# Designing a minibinder for a Thermotoga sigma-70 region 2 protein

The target is an RNA polymerase sigma-70 region 2 domain-containing protein from an unclassified Thermotoga, possibly just one domain of it. Its site has two parts: a helical face with hydrophobic residues bordered by polar ones, and an extended tail whose short strand leads into an acidic tip.

Target sequence: MKSRTERNELFMKYIPLMRSTASRFWKKYKKKIMSYEDLYQTICYLFLYAYELWDPERGKFGPHLKNVLEYKLKAMMKGEKAPRSKEYPFSFLKPKYTLKEEVG

Starting binder, 75 residues: QDPDDDVEALRVRRKNATLTVKFKGKEQTVSWEPGSGSPAPPKSKRKHRVFLVRVKDPKTGKTYPIVIPIKIEKQ

Modelled complex:
């Protein structure tokens, strides 16, 4: 059964895949990407999107996540210079908190 | 019970890559994993960040991975 606890554990488990994906796309598309941090944050949003869409009865999460990352990132690179996420119509993109960054 | 329901994000500090949270009545300052949020928020058009942190239950000593989307305001 899908849950936020399961999602958070899967996030931790797949950090290496997400970091590897970020490194590959950064190296290949650096000139089109606003910053590494923007790329990695887009990958984090895509993780949340992938988990929301995932049907455990139809397949394993690992291959599902890998496919979502590759497909969506490639599509973004075809049409844009940098990844953008605020255009996604997903409730999980609405932040739970709004904070001011401490400078220091 | 979902630990995410008991977590309140209070402060983010870019310099040290830390998030201050309240979990079950106790404040903790935790480092986010560099690959989960970012090492520090640079100048960026993206205002939303996704953080992975591990929070400790003060009563049981257990740790929980918490994924928290946060909007970072300029100021």
């Amino acid at each position: 059964m899908k849950s936020r606890t399961e999602r958070n554990e899967l996030f931790m488990k797949y950090i290496p895949l997400m970091r590897s994906t970020a490194s590959r796309f950064w190296k290949k598309y650096k000139k089109k990407i606003m910053s590494y941090e923007d790329l990695y944050q887009t990958i984090c949003y895509l993780f949340l999107y992938a988990y929301e869409l995932w049907d455990p009865e139809r397949g394993k999460f690992g291959p599902h996540l890998k496919n979502v990352l590759e497909y969506k990132l490639k599509a973004m690179m075809k049409g844009e210079k940098a990844p953008r996420s605020k255009e996604y119509p997903f409730s999980f993109l609405k932040p739970k908190y709004t904070l001011k960054e401490e400078v220091g | 019970q979902d630990p995410d329901d008991d977590v309140e994000a209070l402060r983010v500090r870019r310099k040290n890559a830390t998030l201050t949270v309240k979990f079950k009545g106790k404040e903790q300052t935790v480092s986010w994993e560099p690959g989960s949020g970012s090492p520090a928020p640079p100048k960026s058009k993206r205002k939303h960040r996704v953080f992975l942190v591990r929070v400790k239950d003060p009563k049981t000593g257990k740790t929980y991975p918490i994924v928290i989307p946060i909007k970072i305001e300029k100021q």

At the start, binder V50, L52 and V67 gather around target F11 on the helical face, while the binder's first and fifth strands run along the tail. Each mutant is built from, and compared with, the current lead, meaning the best design so far. All structures and binding effects here are computed, not measured.

1. V7A+A9S sends predicted binding downward. In the starting design, binder V7 makes a backbone hydrogen bond to target Y97, and binder A9 rests against the same tyrosine. The mutant cannot be placed reliably, so its contacts are unknown. Both replacements reduce hydrophobic character, which may suit an aromatic neighbor poorly.

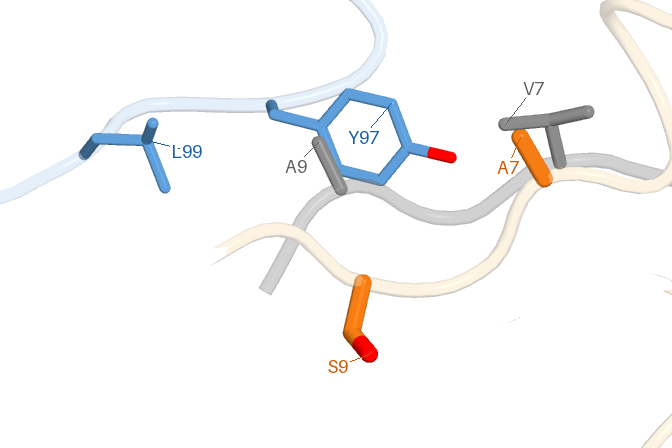
V7A+A9S near target Y97 and L99, with old side chains in gray, new ones in orange and target residues in blue. Only one of the repeated predictions is pictured each time, with dashes for its possible hydrogen bonds; the text follows the consensus of the predictions, so the two can differ.

2. V50E+K71T is predicted to be strongly destabilizing for binding, and no dependable complex emerges. Binder V50 normally sits among target F11, C44, Y45 and L48, where burying a glutamate would probably be costly. Threonine also lacks the long side chain that binder K71 lays against target P95 and T98.

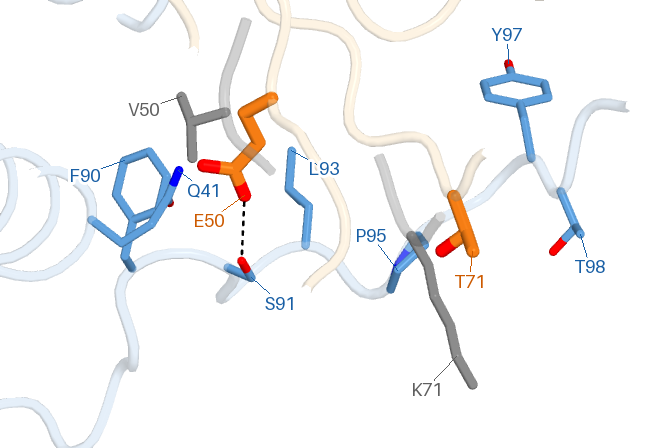
V50E+K71T with target Q41, P95, Y97 and T98.

3. With E8R+R14M+L52R, predicted affinity falls steeply and the binder's position becomes uncertain. Methionine cannot keep the salt bridge from binder R14 to target E101, and arginine brings charge to where binder L52 meets target F11 and M12. Either could matter, as could the charge reversal at binder E8, though it only grazes target Y97.

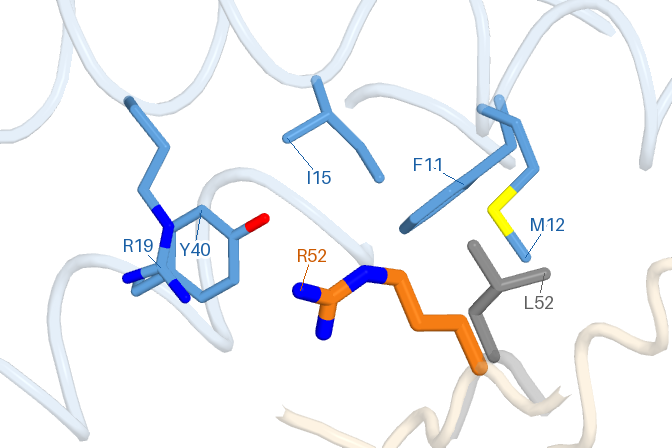
L52R beside target F11, M12 and I15.

4. The computed effect of V50D+K71Q on binding is highly unfavorable, with no trustworthy placement. This echoes mutant 2 and suggests that an acid at binder position 50 is a poor match for the hydrophobic patch around target L48. Binder K71 changes both times, however, so the blame cannot be divided.

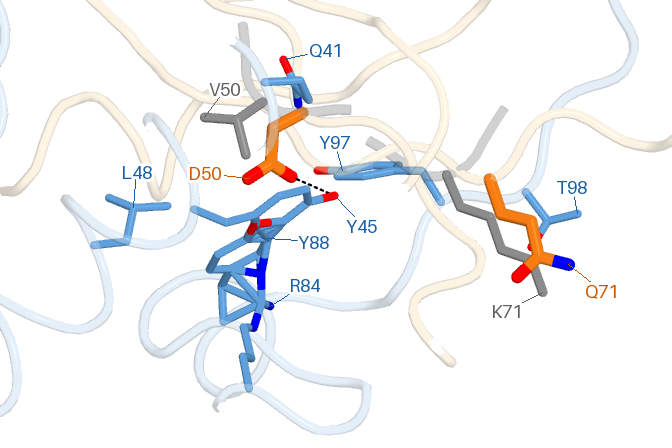
V50D+K71Q with target Q41, Y45, L48, Y97 and T98.

5. A9Y+V67T moves predicted binding down and leaves the bound arrangement unresolved. Binder V67 lies against target N8 and F11. Threonine has a similar shape but trades a methyl for a hydroxyl, probably a poorer partner for the phenyl ring. Tyrosine at binder position 9 may also crowd target Y97.

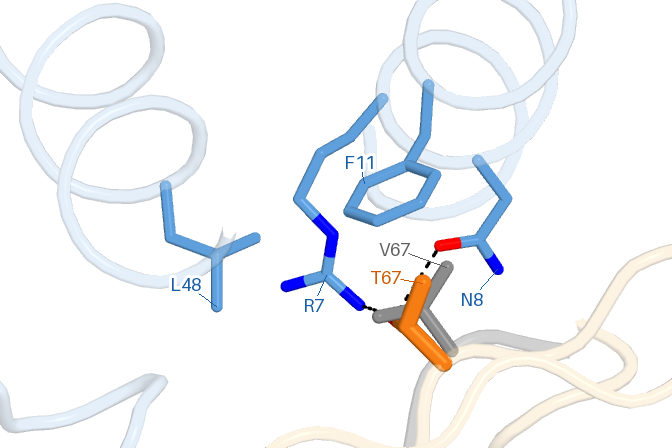
V67T among target R7, N8, F11 and L48.

6. For S36Y+S44R+V67L, the modelled verdict is weaker binding. In the current lead, binder S36 brushes target I15 and Y40, binder S44 hydrogen-bonds to target D38, and binder V67 touches target N8 and F11. Every replacement adds bulk, but without a reliable complex the cause stays open.

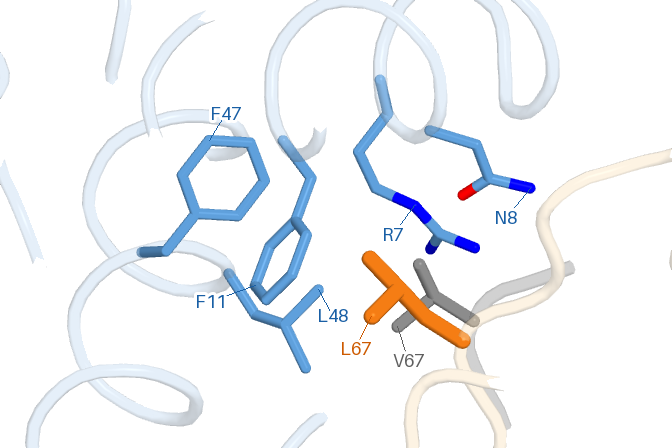
V67L with target N8, F11, F47 and L48.

7. When the binder takes V7E+R11K, its expected affinity falls, and it finds no convincing position. Lysine keeps the charge of binder R11 but may not reproduce its salt bridge to target E102. Glutamate at binder position 7 adds charge to an already acidic loop, which could unsettle the backbone bond to target Y97.

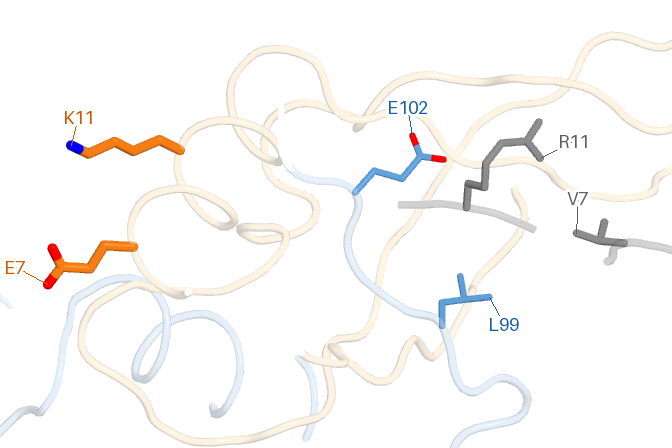
V7E+R11K laid onto the starting design's pose, with target L99 and E102.

8. D5Y+A40I has essentially no effect on predicted binding. Binder D5's salt bridge to target R4 gives way to a glancing tyrosine contact, and binder position 40 loses its faint touch on target E37. Binder S36 gains a backbone hydrogen bond to target Q41, so the bridge may be dispensable or compensated. The starting design remains the current lead.

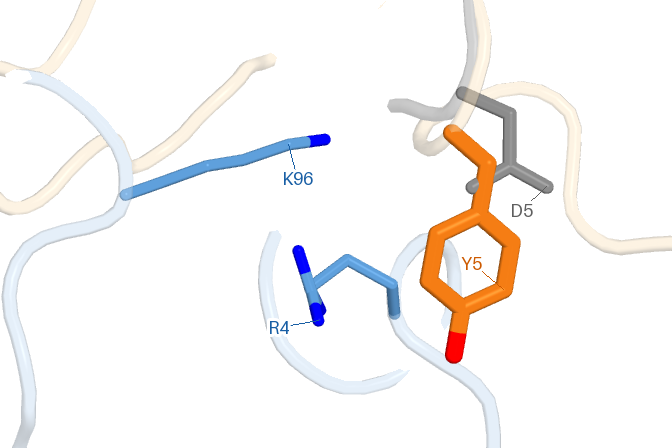
D5Y near target R4 and K96.

9. D4A+L52F+P69Y sends predicted binding sharply upward. Binder Y69 keeps the backbone pairing with target K96 and adds packing against target Y45, L48, L93, K94 and P95, bridging helix and tail. Binder F52 retains target F11 and M12 and also reaches I15. Binder A4 still touches target R4 but gives up the aspartate's salt bridge and hydrogen bonds. The added aromatic packing plausibly outweighs that loss, though no replacement is tested alone. All three carry forward into the current lead.

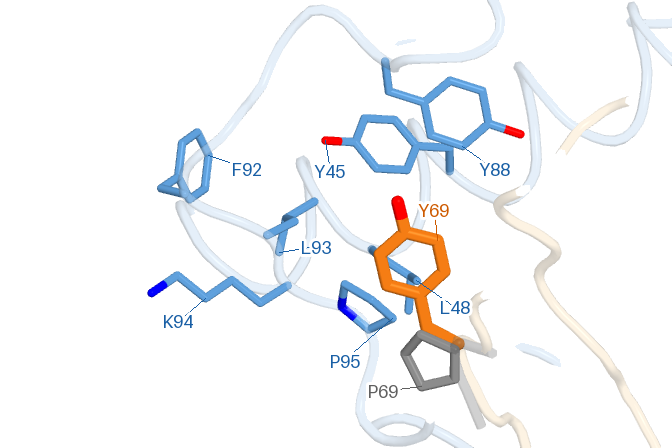
P69Y with target Y45, L48, L93, K94 and P95.

10. R11K+V67Q is computed to destabilize binding severely, leaving no well-defined complex. Binder V67 makes backbone hydrogen bonds to target R7 and N8 and nestles against target F11, a spot that a longer, polar glutamine probably fits badly. Binder R11's packing on target E102 may suffer too.

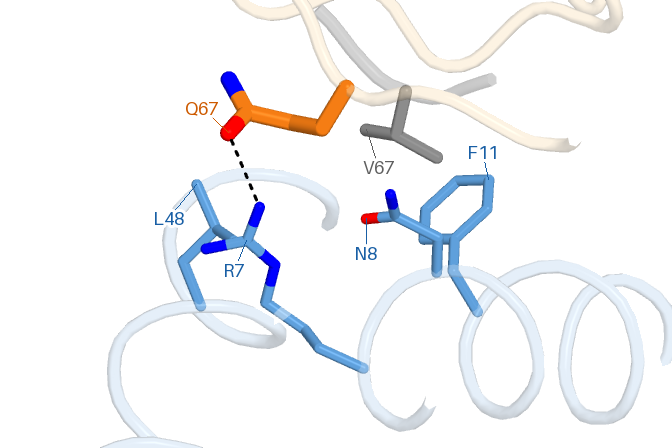
V67Q beside target R7, N8, F11 and L48.

11. With P34Q+P65V+Y69A, modelled affinity drops a long way. Binder A69 keeps the backbone bond to target K96, but of the tyrosine's packing partners only target L93 remains. Binder V65 largely preserves the proline's contacts, and binder P34 had only skimmed target R19. Losing the ring is the likeliest explanation, although binder D2 also loses hydrogen bonds to target R4 and T5.

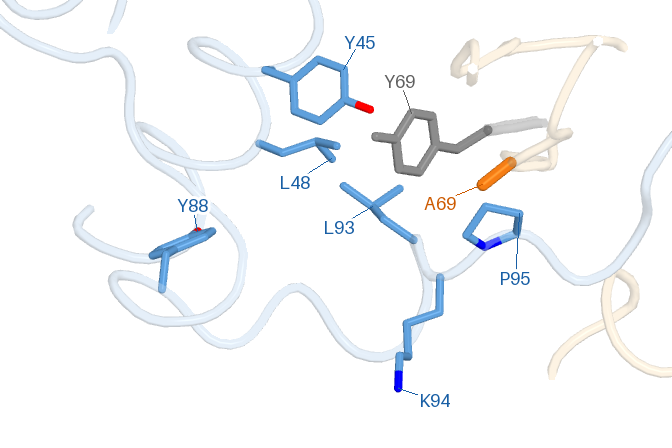
Y69A with target Y45, L48, L93, K94 and P95.

12. The predicted effect of R13A+P42E+F52Y on binding is unfavorable. Binder Y52 keeps the phenylalanine's packing and even adds a hydrogen bond to target Y40. However, binder A13 loses the arginine's contact with target G104, and binder E42 puts an acid where proline had grazed target E37. Less favorable charge may contribute, as may the cost of stripping water from the new hydroxyl.

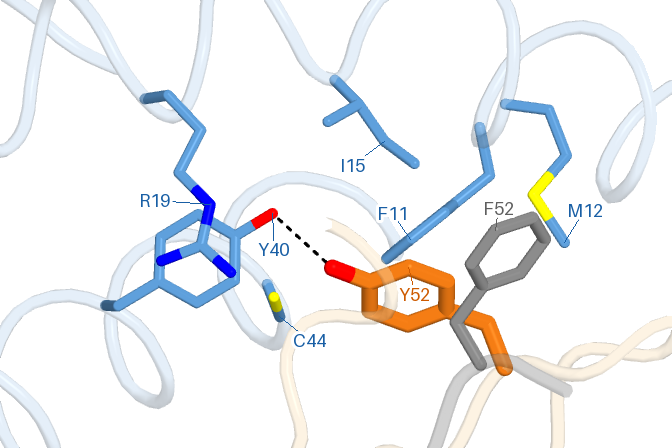
F52Y among target F11, M12, I15 and Y40.

13. R49K+F52Y+V67L pushes predicted binding far down. Binder K49 lacks the arginine's salt bridge to target E37, and binder Y52 no longer touches target M12. Binder L67 reaches target F47 and L48 but loses its hold on target N8. The larger leucine may shift the strand, in which case reaching deeper comes at the expense of fit.

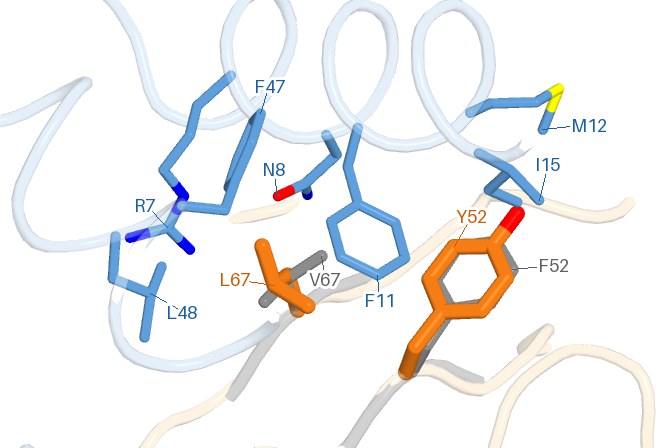
V67L+F52Y with target N8, F11, M12, I15, F47 and L48.

14. For A9W+L10R+K71L, the computed verdict is much weaker binding, with no credible placement. All three positions line the target's tail: binder A9 meets target Y97, binder L10 lightly touches target L99, and binder K71 pairs with the backbone of both. Added bulk and rearranged charge could disturb that pairing.

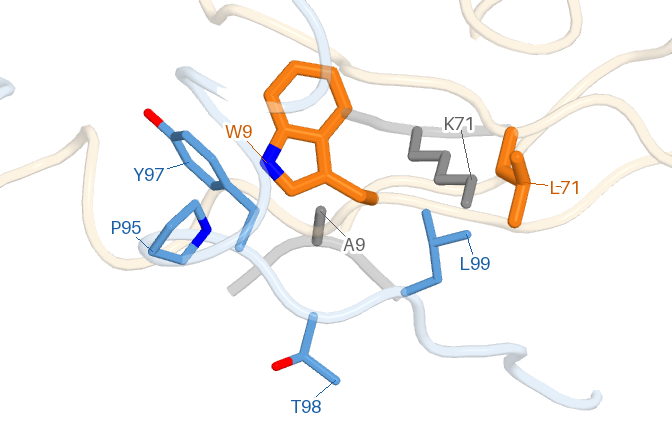
K71L+A9W along target P95, Y97, T98 and L99.

15. Once L10F+R46N+V50L is introduced, expected affinity plunges and the new contacts cannot be read. Asparagine lacks the charge and reach that let binder R46 bond to target D38 and T42. Leucine may overfill binder V50's place against target C44 and L48. The role of binder position 10, on the fringe of target L99, is unclear.

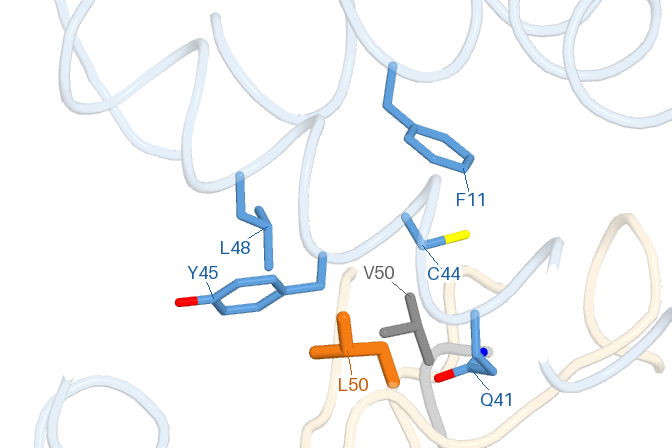
V50L with target F11, Q41, C44, Y45 and L48.

16. A4P+R13W+E73Q has a very unfavorable effect on modelled binding. Binder Q73 still pairs with target L99 but loses target T98 and the backbone bond to target E101. Binder P4 leaves target R4, and binder D2 lets go of target T5. Although binder W13 adds packing on target E102, the interface appears to fray at both ends.

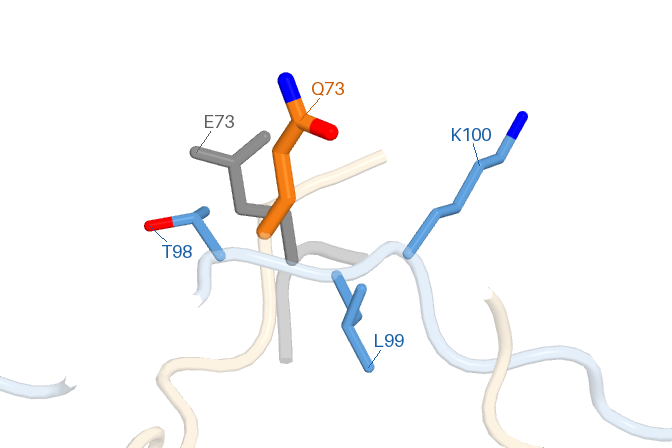
E73Q next to target T98, L99 and K100.

17. R14L+V67I takes predicted binding steeply downward. Binder L14 still touches target E101 but cannot form the arginine's salt bridge. Binder I67 reaches target L48 while losing the backbone bonds to target R7 and N8, and binder F52 slips off target I15. Even one extra carbon may displace the strand, though the missing bridge could matter as much.

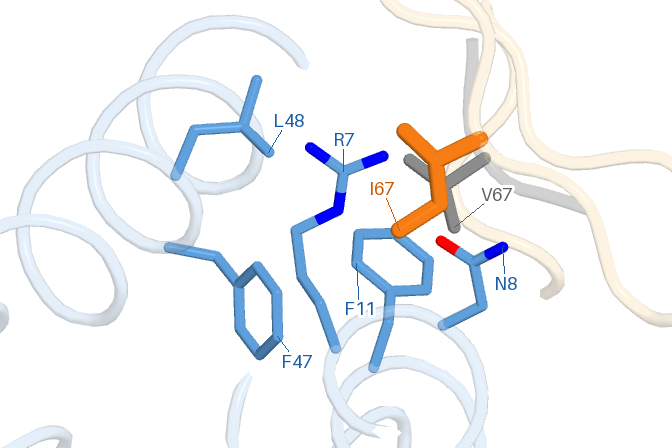
V67I among target R7, N8, F11 and L48.

18. S36F+P41S is predicted to stabilize binding. Binder S36 made only passing contact with target Y40 and Q41, whereas phenylalanine settles against target F11, I15, M18, R19, Y40 and C44. Covering this largely hydrophobic surface probably drives the gain, though binder S41 also picks up target M34. Tyrosine at binder position 36 fared worse in mutant 6, but with different companions and an earlier lead. Both replacements join the current lead.

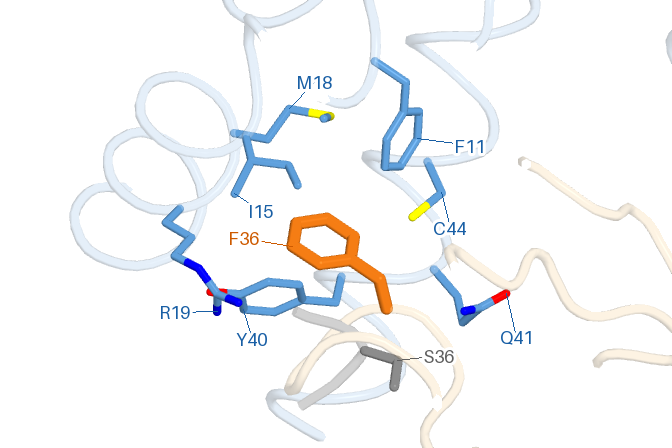
S36F with target F11, I15, M18, R19, Y40 and C44.

19. With R11T+R14K+G35S, computed affinity falls heavily. Binder K14 stays positive yet loses the salt bridge to target E101 and the backbone pairing with target E102, which binder T11 now scarcely reaches. Replacing the flexible binder G35 may also reshape its loop, since binder P34 loses its bond to target R19 and binder F36 loses target F11.

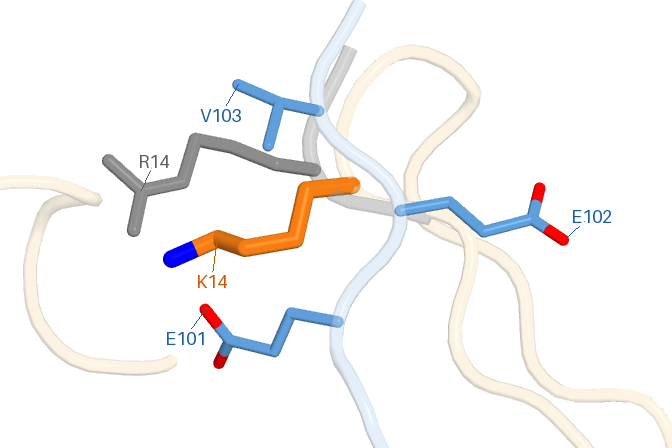
R14K beside target E101, E102 and V103.

The best design overall is mutant 18, which carries D4A+S36F+P41S+L52F+P69Y. Its interface is modelled with confidence, and it is predicted to bind far better than the start.

Final sequence: QDPADDVEALRVRRKNATLTVKFKGKEQTVSWEPGFGSPASPKSKRKHRVFFVRVKDPKTGKTYPIVIYIKIEKQ

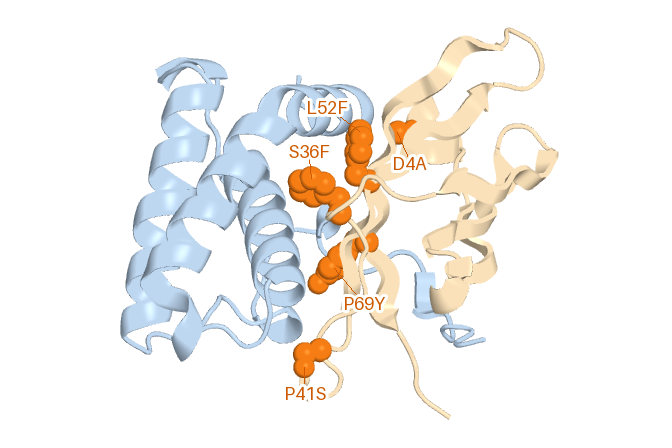
The final complex, with the target in pale blue, the binder in pale orange and side chains that differ from the start as orange spheres.

So what does this target want? The predictions favor aromatic side chains on its hydrophobic surfaces: phenylalanine at binder positions 36 and 52, around target F11 and I15, and tyrosine at binder position 69, between target Y45 and P95. Because replacements always come in groups, each single-position preference is an inference.

At binder positions 50 and 67, the predictions favor compact valine. Every mutant that puts something charged, polar or larger there does worse. Along the tail, they favor keeping a small A9 and a long K71 in the binder, with backbone pairing to target Y97, L99 and E102 intact.

At the acidic edges, the predictions favor arginine, particularly binder R14 facing target E101 and binder R46 facing target D38, while the binder's aspartates at positions 4 and 5 look expendable. They argue against burying charge near target F11, removing the ring at binder position 69, or assuming that lysine can stand in for arginine.